# Editing a minibinder against an EAL domain protein

The target is an EAL domain-containing protein from Bacillales, and the sequence used here may represent only one of its domains. Its binding site combines an exposed strand, the loop that follows, and a neighbouring helix.

Target sequence: MNLRKALERNEFIPFYQPQMNLETNEIIGAEALIRWNHPERGMIAPADFIPKAEETSLIIPIGEWALRTACMQNKKWQDDGFPPITVAVNISAKQFFQSRLPEVVRKVLNETGLEPKYLEIEITESMTLDVESAISTLIELKKIGVMISIDDFRTGYSSLN

Starting binder, 92 residues: MKEKIEKILKKLEKLLAKGDATPEEVIKELKKTMKELLKIGINVNYGVKIYLDEENGKLIVKVVTIKSKDGKFEAKIEKDENGKVNVVWRLR

Folding the sequences together gives this model.
Amino acid sequence: MNLRKALERNEFIPFYQPQMNLETNEIIGAEALIRWNHPERGMIAPADFIPKAEETSLIIPIGEWALRTACMQNKKWQDDGFPPITVAVNISAKQFFQSRLPEVVRKVLNETGLEPKYLEIEITESMTLDVESAISTLIELKKIGVMISIDDFRTGYSSLN
Amino acid sequence: MKEKIEKILKKLEKLLAKGDATPEEVIKELKKTMKELLKIGINVNYGVKIYLDEENGKLIVKVVTIKSKDGKFEAKIEKDENGKVNVVWRLR
């Protein structure tokens, strides 16, 4: 399966979807979305590979790559003089529960130099409402200073299911 | 239509105005709001933004966003630093 080698072969491409202020129509954020640029199949949408990544736990290293890449890009935009915006990254259940996410987030923010307030962690409602460990993780993330949103959209990894 | 939308959003506005609305409480009310919007032809998704209440260490919600799947309706309900809740919405 080519998915296991995709990271080492630099086959993932970040896409960014602008988020707008409703009153001013100014860009206030960007959502990071992953595409897989497969050498034989071309561009593969998240719906076609994220389920397999979750089954095999490859979503954990892929998700860390997505976090790092989005934070690096937002830091670069700031360094290039663009008005500061938030970058939003979708977090899968396996990343949230099985990857020590707060530690990963701290590491990524330290490595990239992005201030925490410019990173938004997007999670689904199913991750949070019935699990005490989910609340503890969310509190730890908020103590780092990142933004957190809960939604019932499916954007990024599995929005095309 | 304007009056119906304003009435439908009013419970969310009041919930955020209380100042300690938890994610569970807000999402529960959002599901009711989604049903009411659907009855008038507006099929939506939602997002909530999570904050930490420093005084009691609990997660609270200060911002709710609602967007229709066809892109024609959008709303934001937000509690500001002064405790005032602002409701902004549009229907194209």

The starting binder lays its first strand alongside target Ile148 to Ile150, with a loop beside target Asp152 and its second helix near target Glu125. Nothing here is measured: every structure and outcome is a computed prediction. All edits are to the binder, and each is made on the best design so far and compared with it.

## Design 1: N45D

N45D is predicted to destabilize binding. Asn45, in the binder's loop, hydrogen bonds to target Asp152 and rests against target Phe153. Aspartate keeps the Phe153 contact but loses the hydrogen bond, and binder Tyr46 loses a backbone hydrogen bond to Asp152 too. Replacing an amide donor with a negative charge probably suits this acidic neighbour poorly. Asn45 stays.

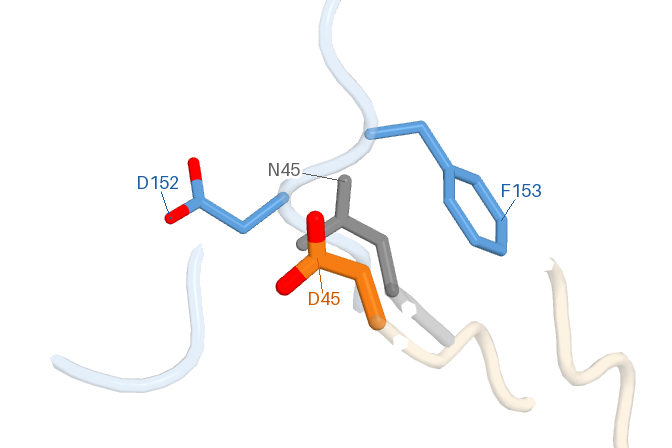
N45D beside target Asp152 and Phe153, with the old side chain gray, the new one orange and the target's residues blue. Throughout, dashed lines are the polar contacts of just the one model drawn; the description keeps to bonds found in a majority of the models.

## Design 2: K31D

With K31D, predicted affinity is far lower. Lys31, in the binder's second helix, forms a salt bridge with target Glu125. Aspartate is shorter and opposite in charge, so it likely turns attraction into repulsion. The variant cannot be placed reliably on the target, and Lys31 stays.

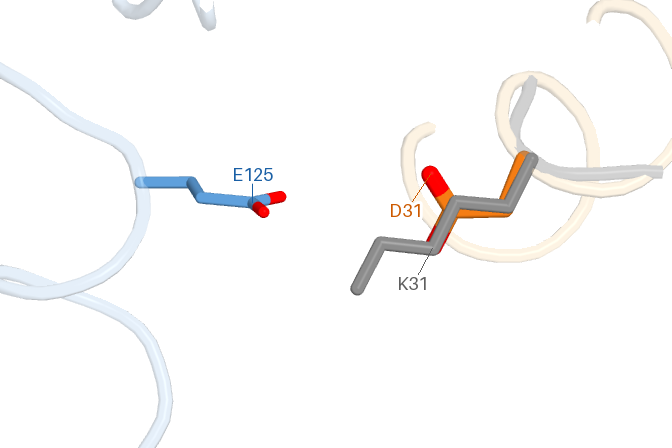
K31D near target Glu125, with the variant laid onto the earlier design's pose.

## Design 3: N45D + L59E

The binder bearing N45D + L59E is predicted to fall far short of the best design so far. No dependable binding arrangement emerges. Leu59, on the binder's second strand, normally lies against target Leu138 and Ile139. The loss exceeds that from N45D alone, suggesting that a charge is costly on this hydrophobic patch. Neither edit is kept.

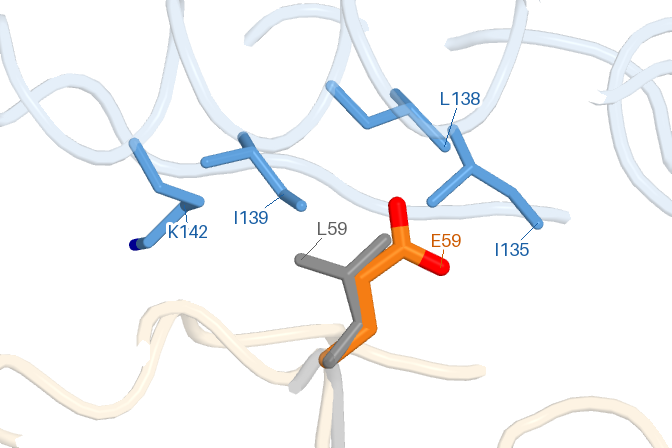
L59E near target Ile135, Leu138, Ile139 and Lys142, with the variant laid onto the earlier design's pose.

## Design 4: N45D + K79V

N45D + K79V weakens the modelled interaction. Binder Asp45 sits close to the like charge of target Asp152, and binder Tyr46 loses some of its hold on that residue. Position 79, on the binder's fourth strand, makes no lasting target contact as lysine or valine. Given Design 1, N45D is the likely cause. Both edits are dropped.

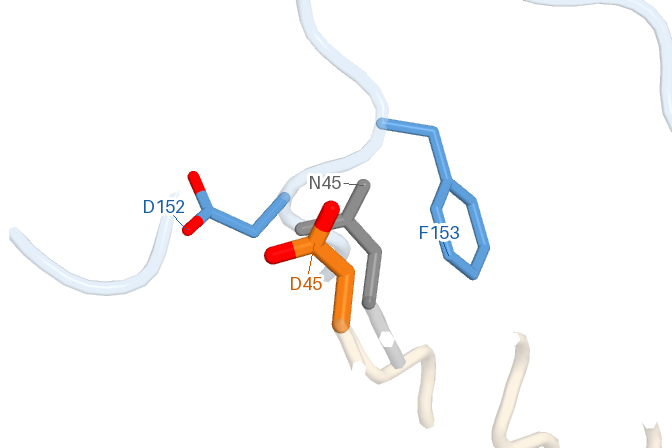
N45D beside target Asp152 and Phe153.

## Design 5: K67R

Modelled with the target, the K67R variant seems no different as a binder. The edit preserves a positive charge on the binder's third strand, and neither side chain engages the target consistently. Lys67 stays.

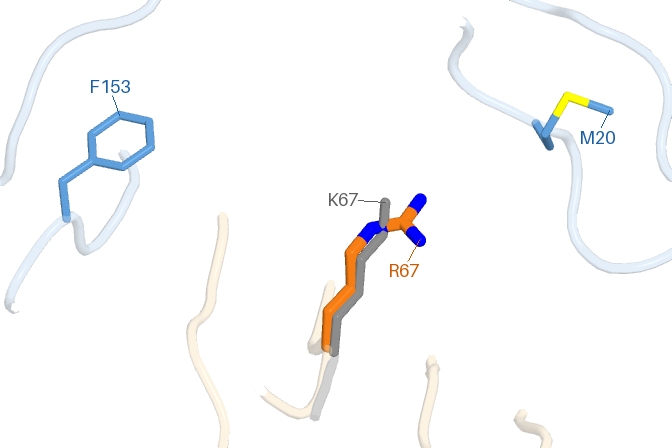
K67R with target Met20 and Phe153.

## Design 6: N45M + R90N

N45M + R90N is predicted to be destabilizing for binding. Methionine cannot reproduce the hydrogen bond from binder Asn45 and only grazes target Asp152 and Thr155. On the binder's fifth strand, replacing Arg90 with the shorter asparagine removes a contact with target Leu22. Either loss could matter, and neither edit is kept.

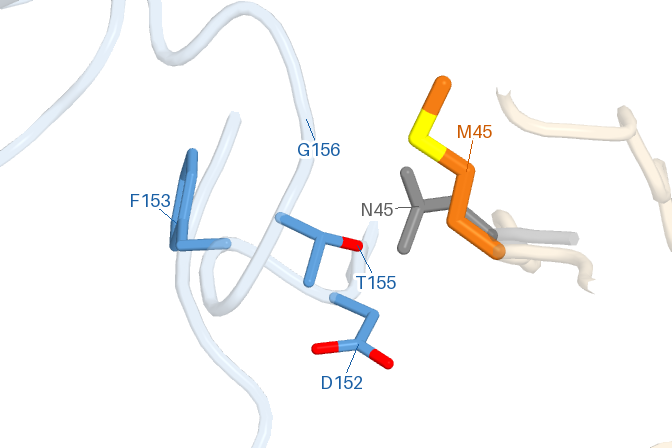
N45M near target Asp152, Phe153, Thr155 and Gly156.

## Design 7: E74Y

Predicted affinity is similar with E74Y. On the binder's fourth strand, tyrosine rests against target Leu22 as glutamate does, while binder Val88 loses its contact with that leucine. The ring may simply trade one contact for another. Glu74 stays.

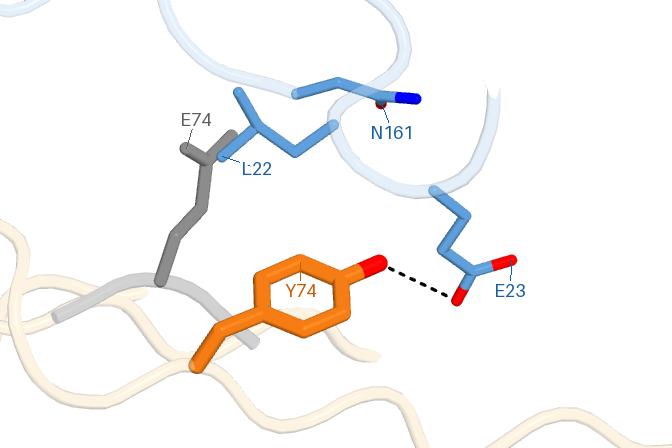
E74Y near target Leu22, Glu23 and Asn161.

## Design 8: L52V + L59A

The binder bearing L52V + L59A is expected to perform far worse, and its position on the target becomes uncertain. Leu52, on the binder's first strand, meets target Ile139, Lys142 and Lys143, while binder Leu59 covers target Leu138 and Ile139. Shortening both probably leaves this helical face poorly covered, although their separate effects are unknown. Both leucines stay.

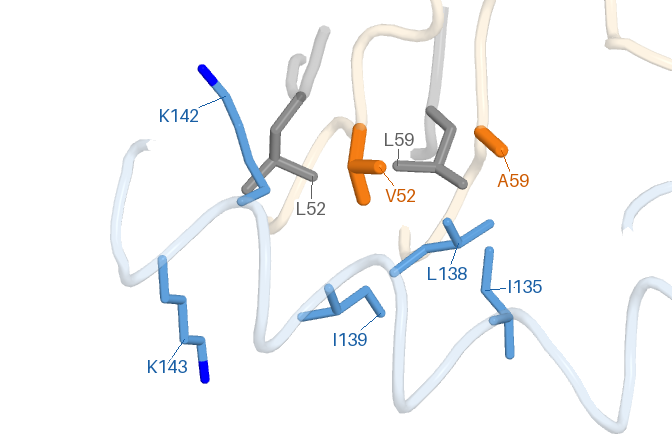
L52V + L59A facing target Ile135, Leu138, Ile139, Lys142 and Lys143.

## Design 9: L59V + K67E

L59V + K67E weakens the predicted interaction. Binder Val59 still reaches target Leu138 but no longer Ile139, and binder Lys49 loses contact with target Met147. The new Glu67 only brushes target Phe153. Reduced reach at position 59 would fit Design 8, but the charge reversal at 67 may contribute. Both edits are dropped.

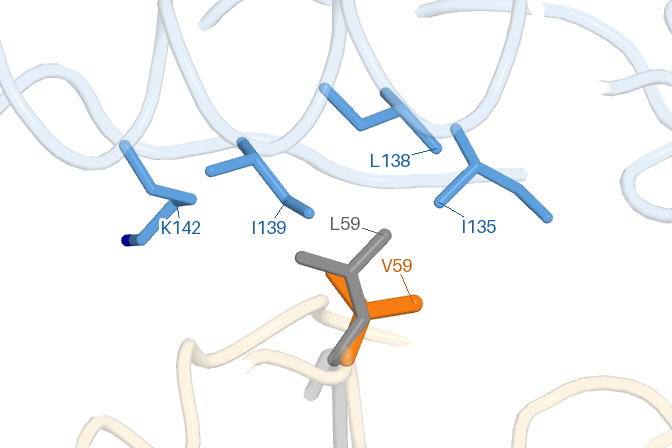
L59V facing target Ile135, Leu138, Ile139 and Lys142.

## Design 10: N45Y + R90Y

In the modelled complex, N45Y + R90Y appears to be a weaker binder. The new tyrosines preserve contacts with target Phe153 and Leu22, respectively, but the hydrogen bond from position 45 to target Asp152 disappears. That loss recurs in Designs 1, 4 and 6, making it a plausible cause, though R90Y is not tested alone. Neither edit is kept.

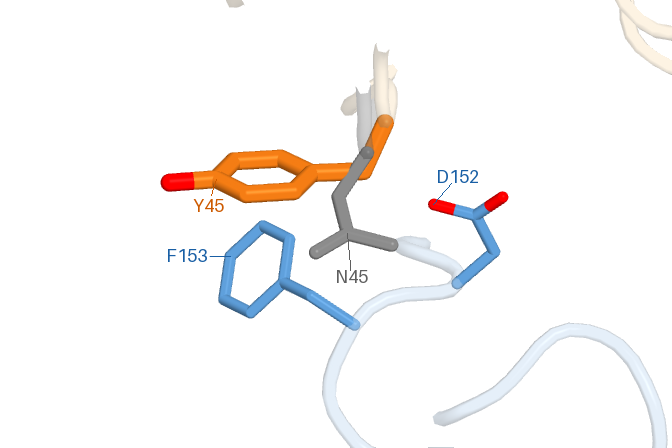
N45Y beside target Asp152 and Phe153.

## Design 11: Y46R

Y46R is predicted to stabilize binding greatly. Tyr46, in the binder's loop, hydrogen bonds to target Glu125, lies against Asp151 and Asp152, and pairs its backbone with Asp152. Arginine instead forms a salt bridge with Asp152 and a backbone hydrogen bond with target Phe153, despite lying near the positive target Arg154.

The whole pose shifts. Binder Ile27 moves from Glu125 to Phe153, and binder Met34 gains contacts with Phe153 and Arg154. Binder Asn45 leaves Phe153, and binder Val48 loses its backbone bond to target Ile150. Charge pairing and better burial of Phe153 may together explain the gain. Y46R is carried forward.

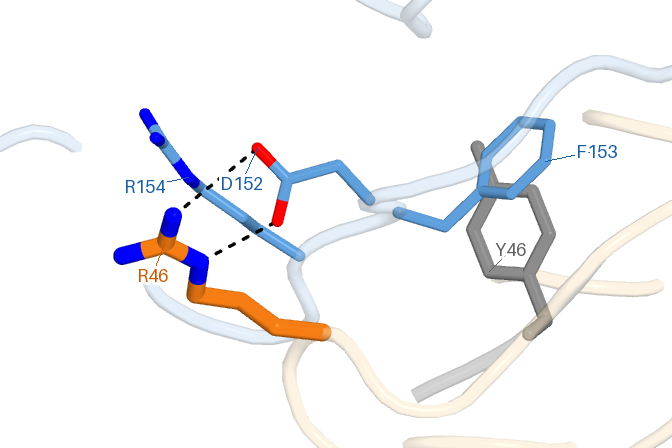
Y46R beside target Asp152, Phe153 and Arg154, with the old binder laid onto the new pose.

## Design 12: N45T

With N45T, predicted affinity is similar to that of the best design so far. In the shifted pose, binder Asn45 hydrogen bonds to target Thr155 and touches Arg154, whereas threonine only skims Phe153. Binder Arg46 loses its salt bridge and its backbone bond to Phe153, and Met34 leaves Arg154. New contacts from binder Lys31 to Arg154 and Lys35 to Thr155 may compensate, so the salt bridge alone is unlikely to explain the advantage of Arg46. Asn45 stays.

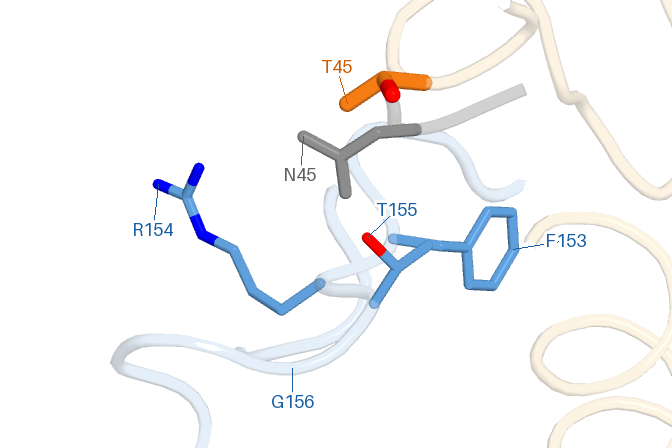
N45T near target Phe153, Arg154, Thr155 and Gly156.

## Design 13: K76Q

The binder bearing K76Q is predicted to match the best design so far. Both side chains at this fourth-strand position make only glancing contact with target Leu22, so the charge seems to matter little. Lys76 stays.

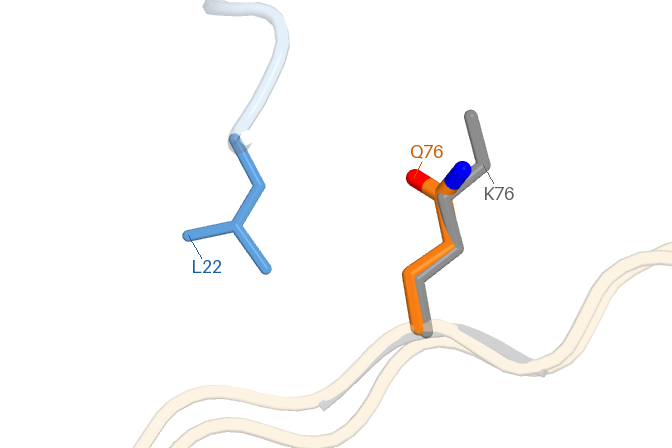
K76Q near target Leu22.

## Design 14: K49Y + E54R

K49Y + E54R greatly weakens the modelled interaction. Lys49, on the binder's first strand, now forms salt bridges with target Glu120 and Glu122 and touches Ser149 and Asp151. Tyrosine retains only the Asp151 contact. Further along, Glu54 lies against target Lys142, whereas arginine meets Lys143, bringing a positive charge to a basic patch. Binder Asn45 also loses a hydrogen bond to target Thr155. Both edits plausibly spoil charge matching, and both are dropped.

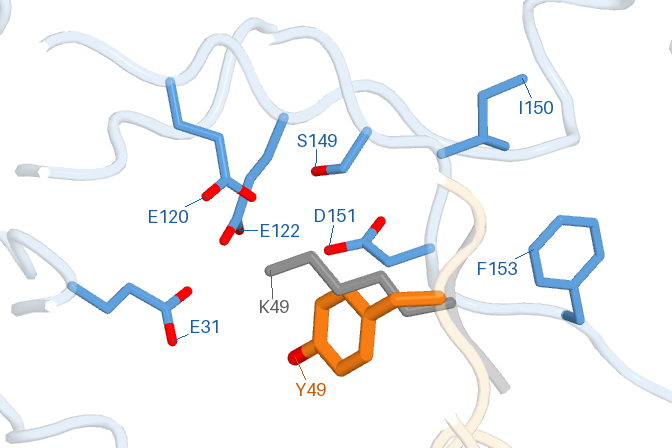
K49Y near target Glu31, Glu120, Glu122 and the stretch from Ser149 to Phe153.

## Design 15: V48A + E54Y

Modelled with the target, V48A + E54Y appears to be a stronger binder. On the binder's first strand, Ala48 keeps valine's contact with target Phe153. Tyr54 extends glutamate's contact with target Lys142 to include Ile139 and Lys143, its ring suiting the hydrocarbon portions of these side chains. Binder Leu52 gains a contact with target Leu138 and a backbone hydrogen bond to Lys142, while binder Met34, Lys49 and Leu59 each give up some contact. Broader coverage of the helix may explain the gain, but neither edit is tested alone. Both are carried forward.

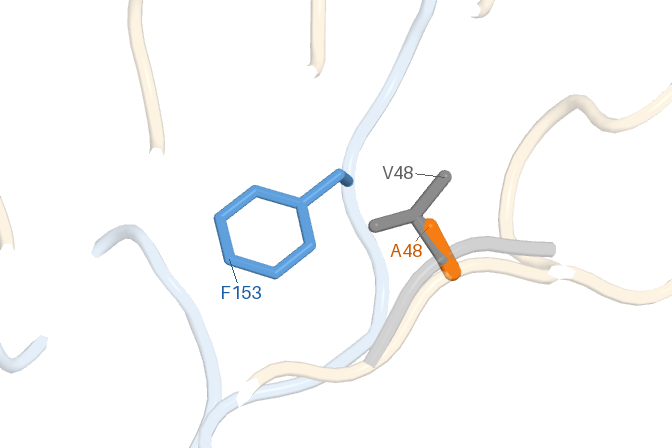
V48A beside target Phe153.

## The final design

The best design overall carries Y46R + V48A + E54Y. It is predicted to bind far better than the starting binder, with a confidently modelled interface.

Final sequence: MKEKIEKILKKLEKLLAKGDATPEEVIKELKKTMKELLKIGINVNRGAKIYLDYENGKLIVKVVTIKSKDGKFEAKIEKDENGKVNVVWRLR

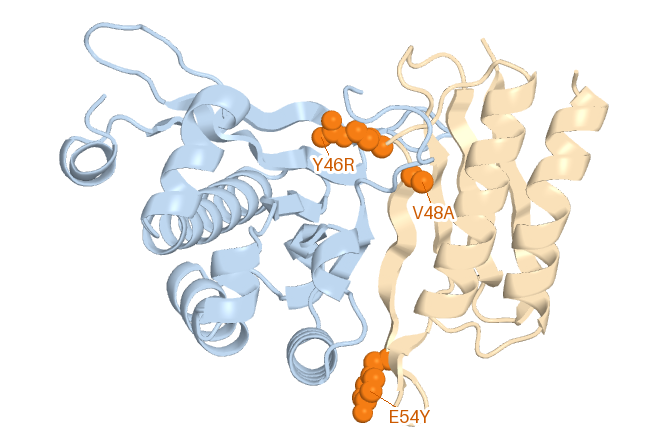
The final complex, with the target pale blue, the binder pale orange and side chains that differ from the start as orange spheres.

## What this target wants from a binder

The predictions favor a binder strand that pairs with the target's, through binder Ile50 and Leu52, with nonpolar side chains around target Phe153, here Ile27, Leu30, Met34, Ala48 and Ile50. They favor full-sized hydrophobic residues against the target helix: leucines at binder positions 52 and 59, and tyrosine at 54, at least alongside Ala48.

Positive side chains are favored opposite the target's acids: binder Lys31 for Glu125, Arg46 for Asp152, and probably Lys49 for Glu120 and Glu122. Binder position 45 suits a small, neutral polar residue, either asparagine or, with Arg46 present, threonine. The single edits tried at 67, 74 and 76 make little predicted difference.

The predictions argue against aspartate at binder positions 31 and 45 and against a charge at 59. Evidence from paired edits also cautions against shortening the leucines, placing bulky residues at 45, removing the charge at 49, or setting arginine at 54 against the target's lysines.